# Side-chain edits in a minibinder against adenine DNA glycosylase

The target was a bacterial adenine DNA glycosylase.

Target sequence: MSQPKFGLTRRALLRWYGKNRRDLPWRRTRNPYAIWIAETMLQQTQVKSVLPYYRRFLRAFPTTRKLDRASKEEVLALWSGLGYYRRAENLKKAARIIMREHRGKLPRKFDLILALPGVGPYTAAAVMSIAFNQAYPALDTNARRVLRRAFNSQKEKELRP

Starting binder: MEKEFDIFLILQREKDGKYRINFPVFEGRKLVAIYSIRFPASMSPEEVVDLIEKDIEFIIEFVKERAKNGLSVSFSLKVPFGDYKVEIFVN

Here is the predicted structure of the unmutated complex.
Amino acid sequence: MSQPKFGLTRRALLRWYGKNRRDLPWRRTRNPYAIWIAETMLQQTQVKSVLPYYRRFLRAFPTTRKLDRASKEEVLALWSGLGYYRRAENLKKAARIIMREHRGKLPRKFDLILALPGVGPYTAAAVMSIAFNQAYPALDTNARRVLRRAFNSQKEKELRP
Amino acid sequence: MEKEFDIFLILQREKDGKYRINFPVFEGRKLVAIYSIRFPASMSPEEVVDLIEKDIEFIIEFVKERAKNGLSVSFSLKVPFGDYKVEIFVN
Repeated sequence: MSQPKFGLTRRALLRWYGKNRRDLPWRRTRNPYAIWIAETMLQQTQVKSVLPYYRRFLRAFPTTRKLDRASKEEVLALWSGLGYYRRAENLKKAARIIMREHRGKLPRKFDLILALPGVGPYTAAAVMSIAFNQAYPALDTNARRVLRRAFNSQKEKELRP
Repeated sequence: MEKEFDIFLILQREKDGKYRINFPVFEGRKLVAIYSIRFPASMSPEEVVDLIEKDIEFIIEFVKERAKNGLSVSFSLKVPFGDYKVEIFVN
């Protein structure tokens, strides 16, 4: 049986890293709300275009509560020029759910984040790994190399749903 | 029966100026692990991709151990410029 091939993946990974290594505000924050907004804008909009919209949006609506209280017209006005206005509508719908069902904070469980309108697996994974990473063990590459055999036999005991 | 796994790549900037890549691993909707690598900003993009490929290979070995009962396993690598699916049969 052949092993997986990474040739095509390598070119895609180089492109991904080149685009994402920029010093961008959503890469520095651990605020789950800010990450959610950034990733929603990035779904169908280039980084260069997103940056000014992200800054203005967070200034106007710094929290889920402020976003929920904003009128649809106010949110769409700040979204004007980004296009794909379903994203803005889904942000409003998701904000209402977060206020009603999660006490105004993005939930810490992957399934609950994924269930929010307009949130796909990538956005949910970003919130989980950046904002809520401390709920799961992380492995340093150096330690992994040294403890490979023994760690693999114990790893299943440490991974909890 | 085939088990499907999604491996995501999430880039993060650390407070000390280094980069961190998180690799959350999902079996369906269940988060089963988060792997990560850290590296200095001075590392070349080619070297960073070498580290990413090694981490993915390690994750694949972990998943093979979870699927010990002879099920085939497939992977989807989630990046912004498209999803890549890697299928591995575990004998």

Every structure and outcome below was computed, and none was measured in a laboratory.

## L9R + F26M + A33S + F81E

Binder Leu9, in the first strand, lay against target Trp16 and made a backbone hydrogen bond to target Tyr122. Binder Phe26 met target Phe110 and Ala125, Phe81 met target Trp16 and Lys19, and Ala33 had no stable partner.

Checked in silico, the variant looked like a large downgrade. It could not be placed reliably on the target. Two new charges beside Trp16 may have been costly, but no edit was isolated.

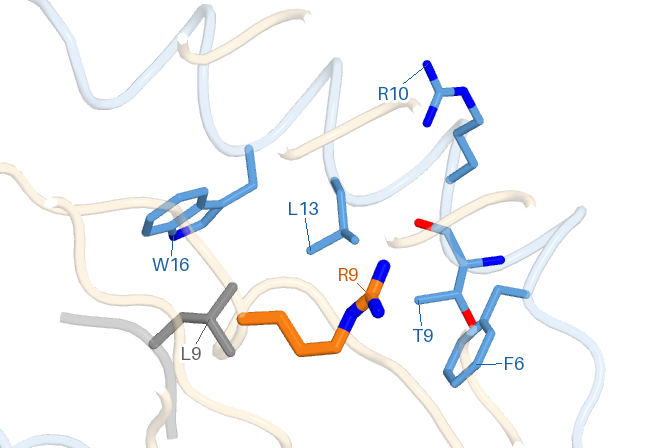
L9R overlaid on the baseline pose near target Leu13 and Trp16, with the old side chain gray, the new one orange and target residues blue. Dashes in these pictures mark polar contacts in a single prediction; a bond that most other predictions lack is treated as absent in the text.

## L9E

This edit changed only binder Leu9, the neighbor of target Trp16. The model suggested that it left affinity far lower than before, and again no dependable pose emerged. Since glutamate can make the same backbone hydrogen bond, the likely cause was a charge replacing a nonpolar side chain at the indole ring.

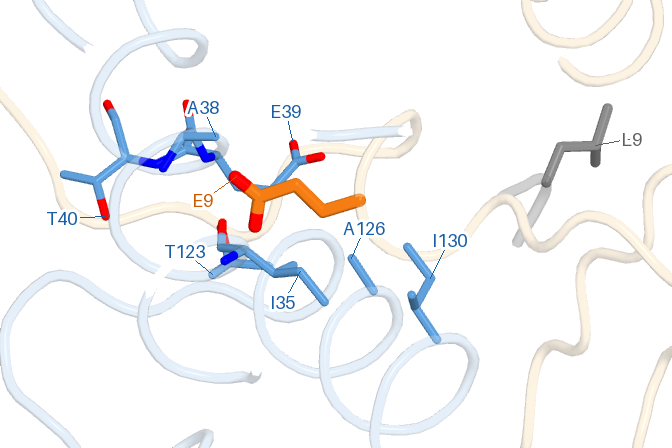
L9E overlaid on the baseline pose, with target Glu39, Ala126 and Ile130.

## F8R + R29Y + S36R + R66E

Binder Phe8 rested on target Pro121, Tyr122 and Ala125, and loop residue Arg29 on target Leu114. Binder Ser36 grazed target Asp140, while Arg66 had no lasting contact.

Relative to the baseline, the set sharply lowered predicted affinity and left the binding mode unresolved. Arginine plausibly suited the nonpolar site of Phe8 poorly, though the other edits may have contributed.

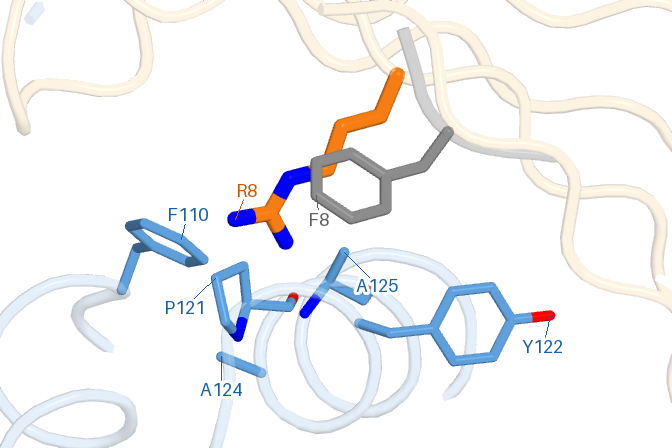
F8R overlaid on the baseline pose, with target Pro121, Tyr122 and Ala125.

## L31M + F75I + D83R + Y84F

Binder Leu31, in the third strand, touched target Tyr136, and Tyr84, in the fifth, touched target Ala12. Binder Phe75 and Asp83 had no steady partners.

Introducing these edits raised predicted affinity, and the variant became the baseline. In a shifted pose, Met31 reached target Phe110 and Met128, and Phe84 lay against target Ala12, Leu13 and Trp16. Arg83 formed a salt bridge and a hydrogen bond with target Glu39, and Ile75 brushed target Gln3. Better nonpolar packing or the new charge pair could have explained the gain.

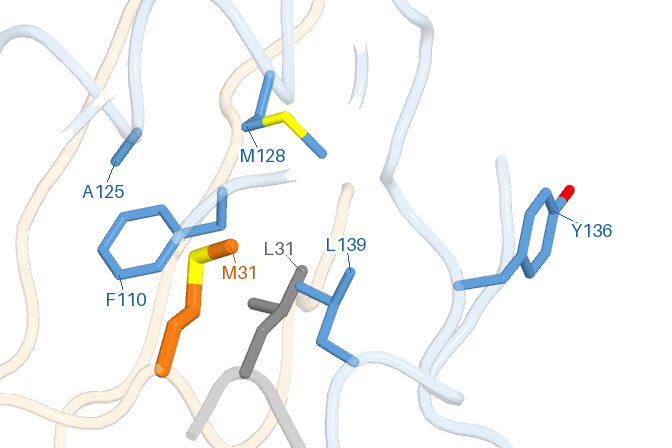
L31M with target Phe110, Met128 and Tyr136.

## K30M

Binder Lys30, in the third strand, had no persistent target contact. The edit was computed to be affinity-reducing. The pose moved, but Met30 found no partner either, so the contacts did not explain the loss.

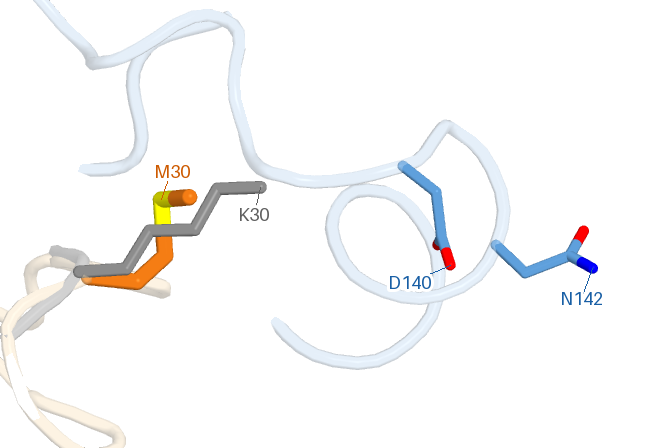
K30M with target Asp140 and Asn142.

## R38I

Binder Arg38, in the same strand, skimmed target Ala150 and Phe151. Versus the baseline, the variant was predicted to bind worse. Ile38 only brushed target Arg148, Arg149 and Ala150, perhaps too polar and peripheral a setting to reward a hydrophobic side chain.

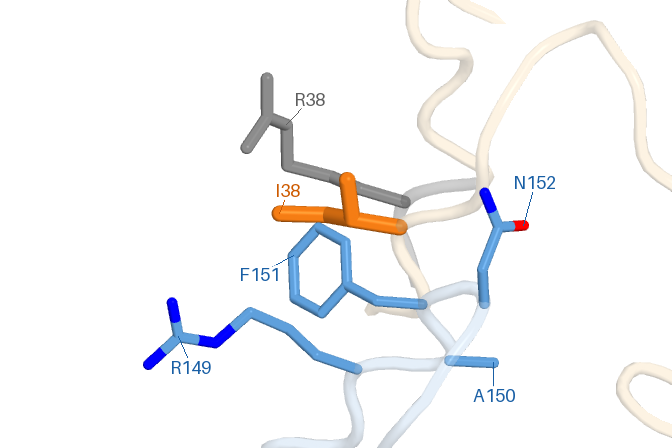
R38I with target Arg149, Ala150 and Phe151.

## I60R

Binder Ile60, on the helix, lightly touched target Phe6. In silico, the edit looked like a wash, and the baseline stood. The pose shifted and Arg60 made no steady contact, suggesting that the original touch had contributed little.

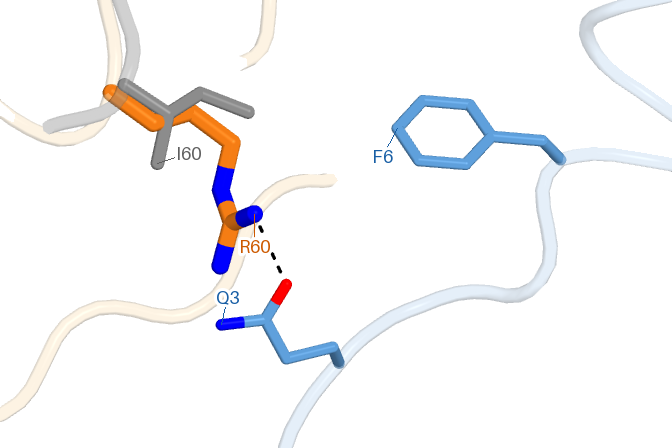
I60R with target Gln3 and Phe6.

## I52M

Binder Ile52, also helical, sat against target Leu13. The model put affinity lower than before. Met52 reached both target Leu13 and Trp16, but the pose shifted, parting binder Leu11 from target Tyr17 and ending the packing of binder Tyr19 against target Arg21. The longer side chain apparently gained its contact at the expense of others.

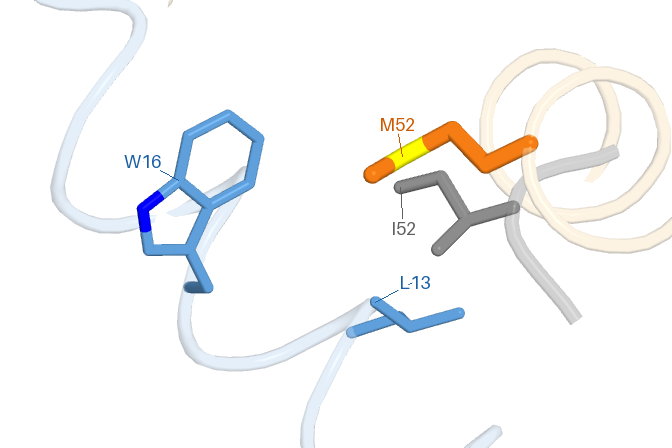
I52M with target Leu13 and Trp16.

## E46Y + D50Y + L51Y + E53D

Three acidic residues on the binder helix engaged target Arg10: Glu46 by a backbone hydrogen bond, Asp50 and Glu53 by salt bridges. Glu53 also touched target Phe6, while binder Leu51 had no regular partner.

The combination lowered predicted affinity far below the baseline. Asp53 preserved both contacts, Tyr46 met target Leu14, and Tyr51 met target Thr141 and Arg145, but Tyr50 made no steady contact. Thinning the acidic cluster around Arg10 may have outweighed the shifted pose's new bonds to target Arg144.

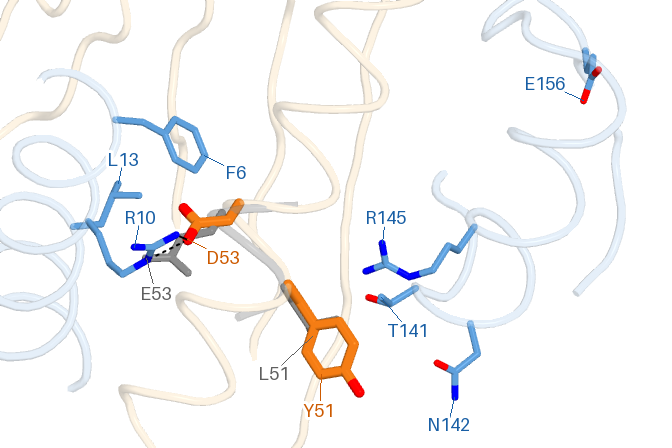
E53D + L51Y with target Phe6, Arg10, Thr141 and Arg145.

## I37V

Binder Ile37, in the third strand, had no stable target contact. Introducing valine probably lowered predicted affinity. Val37 likewise stayed clear of the target, but in the altered pose binder Tyr19 stopped packing against target Arg21 and binder Phe81 reached target Gln46. Any effect was presumably indirect.

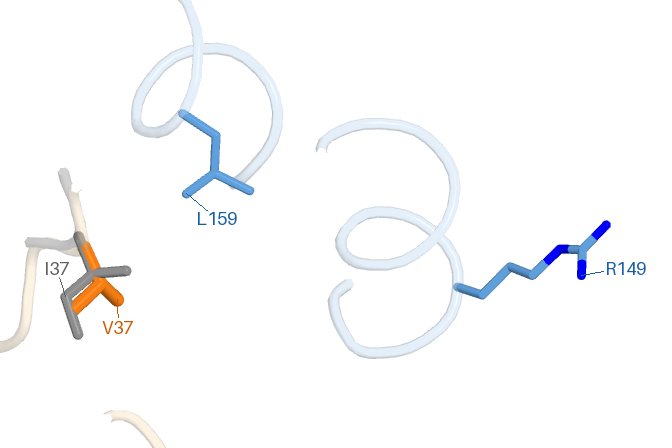
I37V with target Arg149 and Leu159.

## F8R + I37F + E53D + F84L

Binder Phe8 covered target Pro121 and Tyr122, and Phe84 spanned target Ala12, Leu13 and Trp16. Binder Glu53 engaged target Phe6 and Arg10, while Ile37 lacked a partner.

The set was computed to be strongly affinity-reducing. Arg8 retained only Tyr122, Leu84 only Trp16, and Asp53 neither contact, while Phe37 grazed target Glu158. Binder Arg13 also lost its packing against target Arg27 and Arg28 as the pose moved. Several anchors seemed to weaken together.

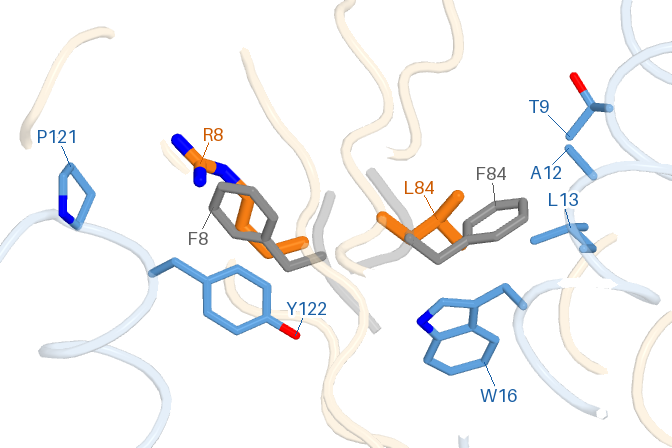
F84L + F8R with target Ala12, Leu13, Trp16, Pro121 and Tyr122.

## K18E + I34V + E53Q + I75S

Binder Glu53 paired with target Arg10 and touched target Phe6. Binder Ile34 skimmed target Ser129, Tyr136 and Leu139, Ile75 skimmed target Gln3, and Lys18 had no lasting contact.

Versus the baseline, this variant was expected to bind worse. In a shifted pose, Gln53 hydrogen-bonded to Arg10 and met target Leu13, while the other new residues made no steady contacts. Trading a salt bridge for a neutral bond was one possible cause.

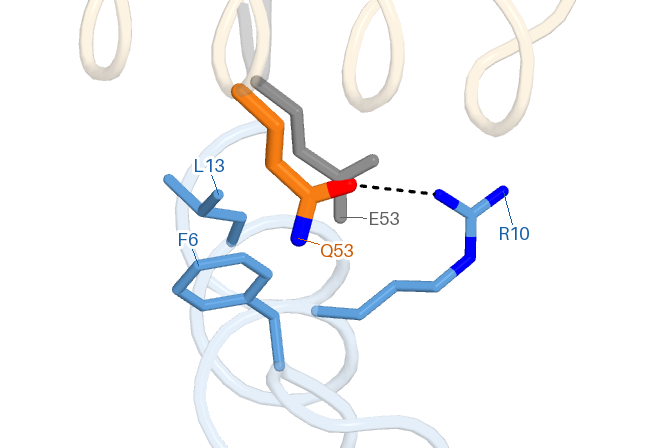
E53Q with target Phe6, Arg10 and Leu13.

## F26Y + M31E + F39E + E53S

Binder Phe26 and Met31 shared target Phe110, the former also meeting target Pro121 and Ala125, the latter target Met128. Binder Phe39 lay against target Tyr17, and Glu53 engaged target Phe6 and Arg10.

Checked in silico, the variant looked like a severe downgrade, with no trustworthy pose. Placing carboxylates at two nonpolar contacts while removing one from Arg10 plausibly mismatched the target's chemistry.

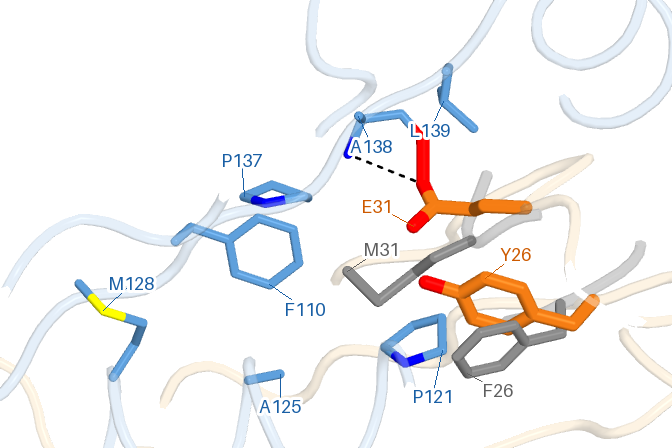
M31E + F26Y overlaid on the baseline pose, with target Phe110, Ala125 and Met128.

## F26V

Binder Phe26, in the second strand, touched target Phe110, Pro121 and Ala125. The model suggested that valine left affinity higher than before, and this variant became the baseline.

Val26 kept only Phe110, but as the pose shifted, binder Phe8 gained target Ala125, Ile34 gained target Ser129, and Phe58 gained target Arg145. The small, strand-favoring side chain may have let the surrounding surface settle closer.

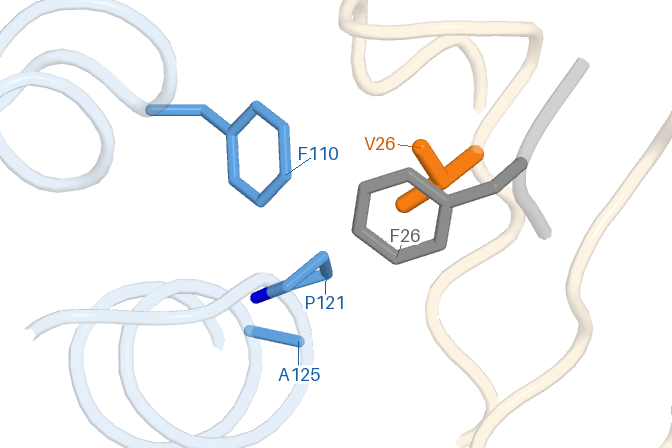
F26V with target Phe110, Pro121 and Ala125.

## F8M

Binder Phe8 now rested on target Pro121, Tyr122 and Ala125. Methionine kept predicted affinity near the baseline and was not adopted. Met8 held Pro121 and Tyr122, and a pose shift brought binder Glu57 to target Phe6. Given the two variants containing Arg8, nonpolar character seemed more important here than aromaticity.

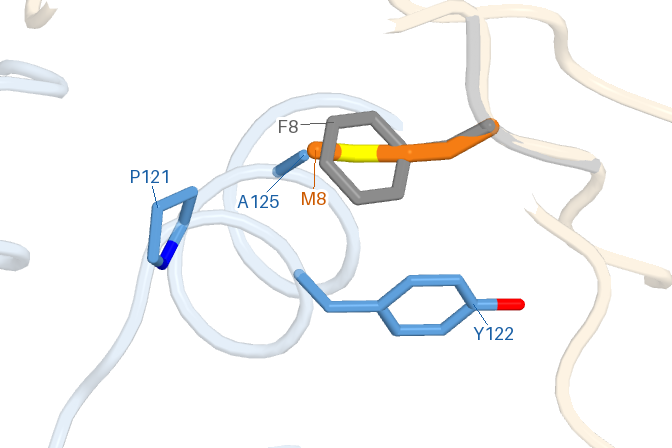
F8M with target Pro121, Tyr122 and Ala125.

## R20L + N22H + E46G + F81N

Binder Arg20 sat near the like-charged target Arg30, and Asn22 hydrogen-bonded to the backbone of target Ser129. Binder Glu46 engaged target Arg10 and Leu14, while Phe81 grazed target Asn20.

Introducing the set left predicted affinity about unchanged, and the baseline stayed. Leu20 removed the charge opposition, and His22 touched Ser129 and hydrogen-bonded to target Tyr136. Gly46 lost a salt bridge to Arg10 but kept the backbone bond, and Asn81 brushed target Leu42 and Gln43. Gains and losses may have cancelled.

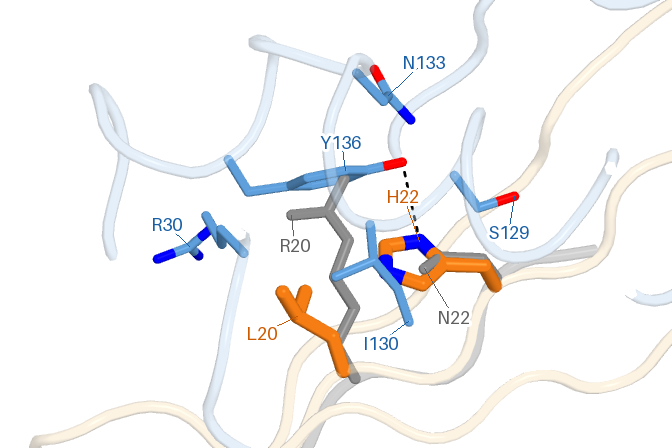
N22H + R20L with target Arg30, Ser129 and Tyr136.

## What the predictions favor

The best design carried L31M + F75I + D83R + Y84F and F26V. It had a confidently modelled interface and was predicted to bind far better than the start.

Final binder: MEKEFDIFLILQREKDGKYRINFPVVEGRKMVAIYSIRFPASMSPEEVVDLIEKDIEFIIEFVKERAKNGLSVSISLKVPFGRFKVEIFVN

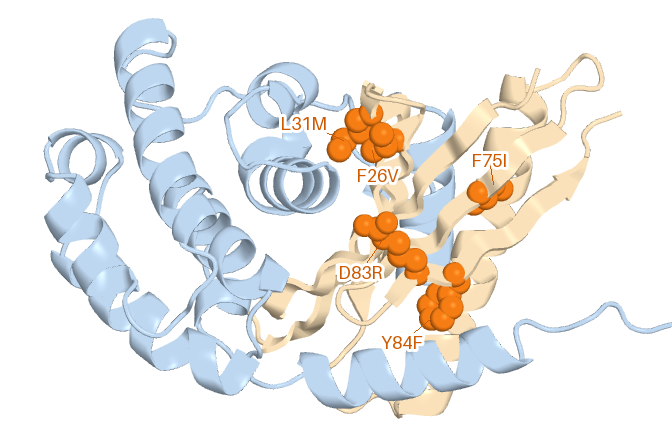
The final complex, with the target pale blue, the binder pale orange and side chains differing from the start as orange spheres.

The predictions favored nonpolar side chains along the binder's first strand: phenylalanine or methionine at position 8 against target Pro121 and Tyr122, and leucine at 9 against target Trp16. Binder Ile10 and Leu11 extended this contact but were never varied. Near target Phe110, valine surpassed phenylalanine at binder position 26. Binder Met31 and Phe84 added nonpolar packing, though their benefit was not isolated, and the Arg83 salt bridge was not evident in the final model.

On the binder helix, the models preferred isoleucine to methionine at position 52 against target Leu13, and appeared to favor acids at 50 and 53 facing target Arg10. They argued against charges at nonpolar contacts, most directly at binder position 9, and against assuming that peripheral positions such as 30 and 38 were free to change.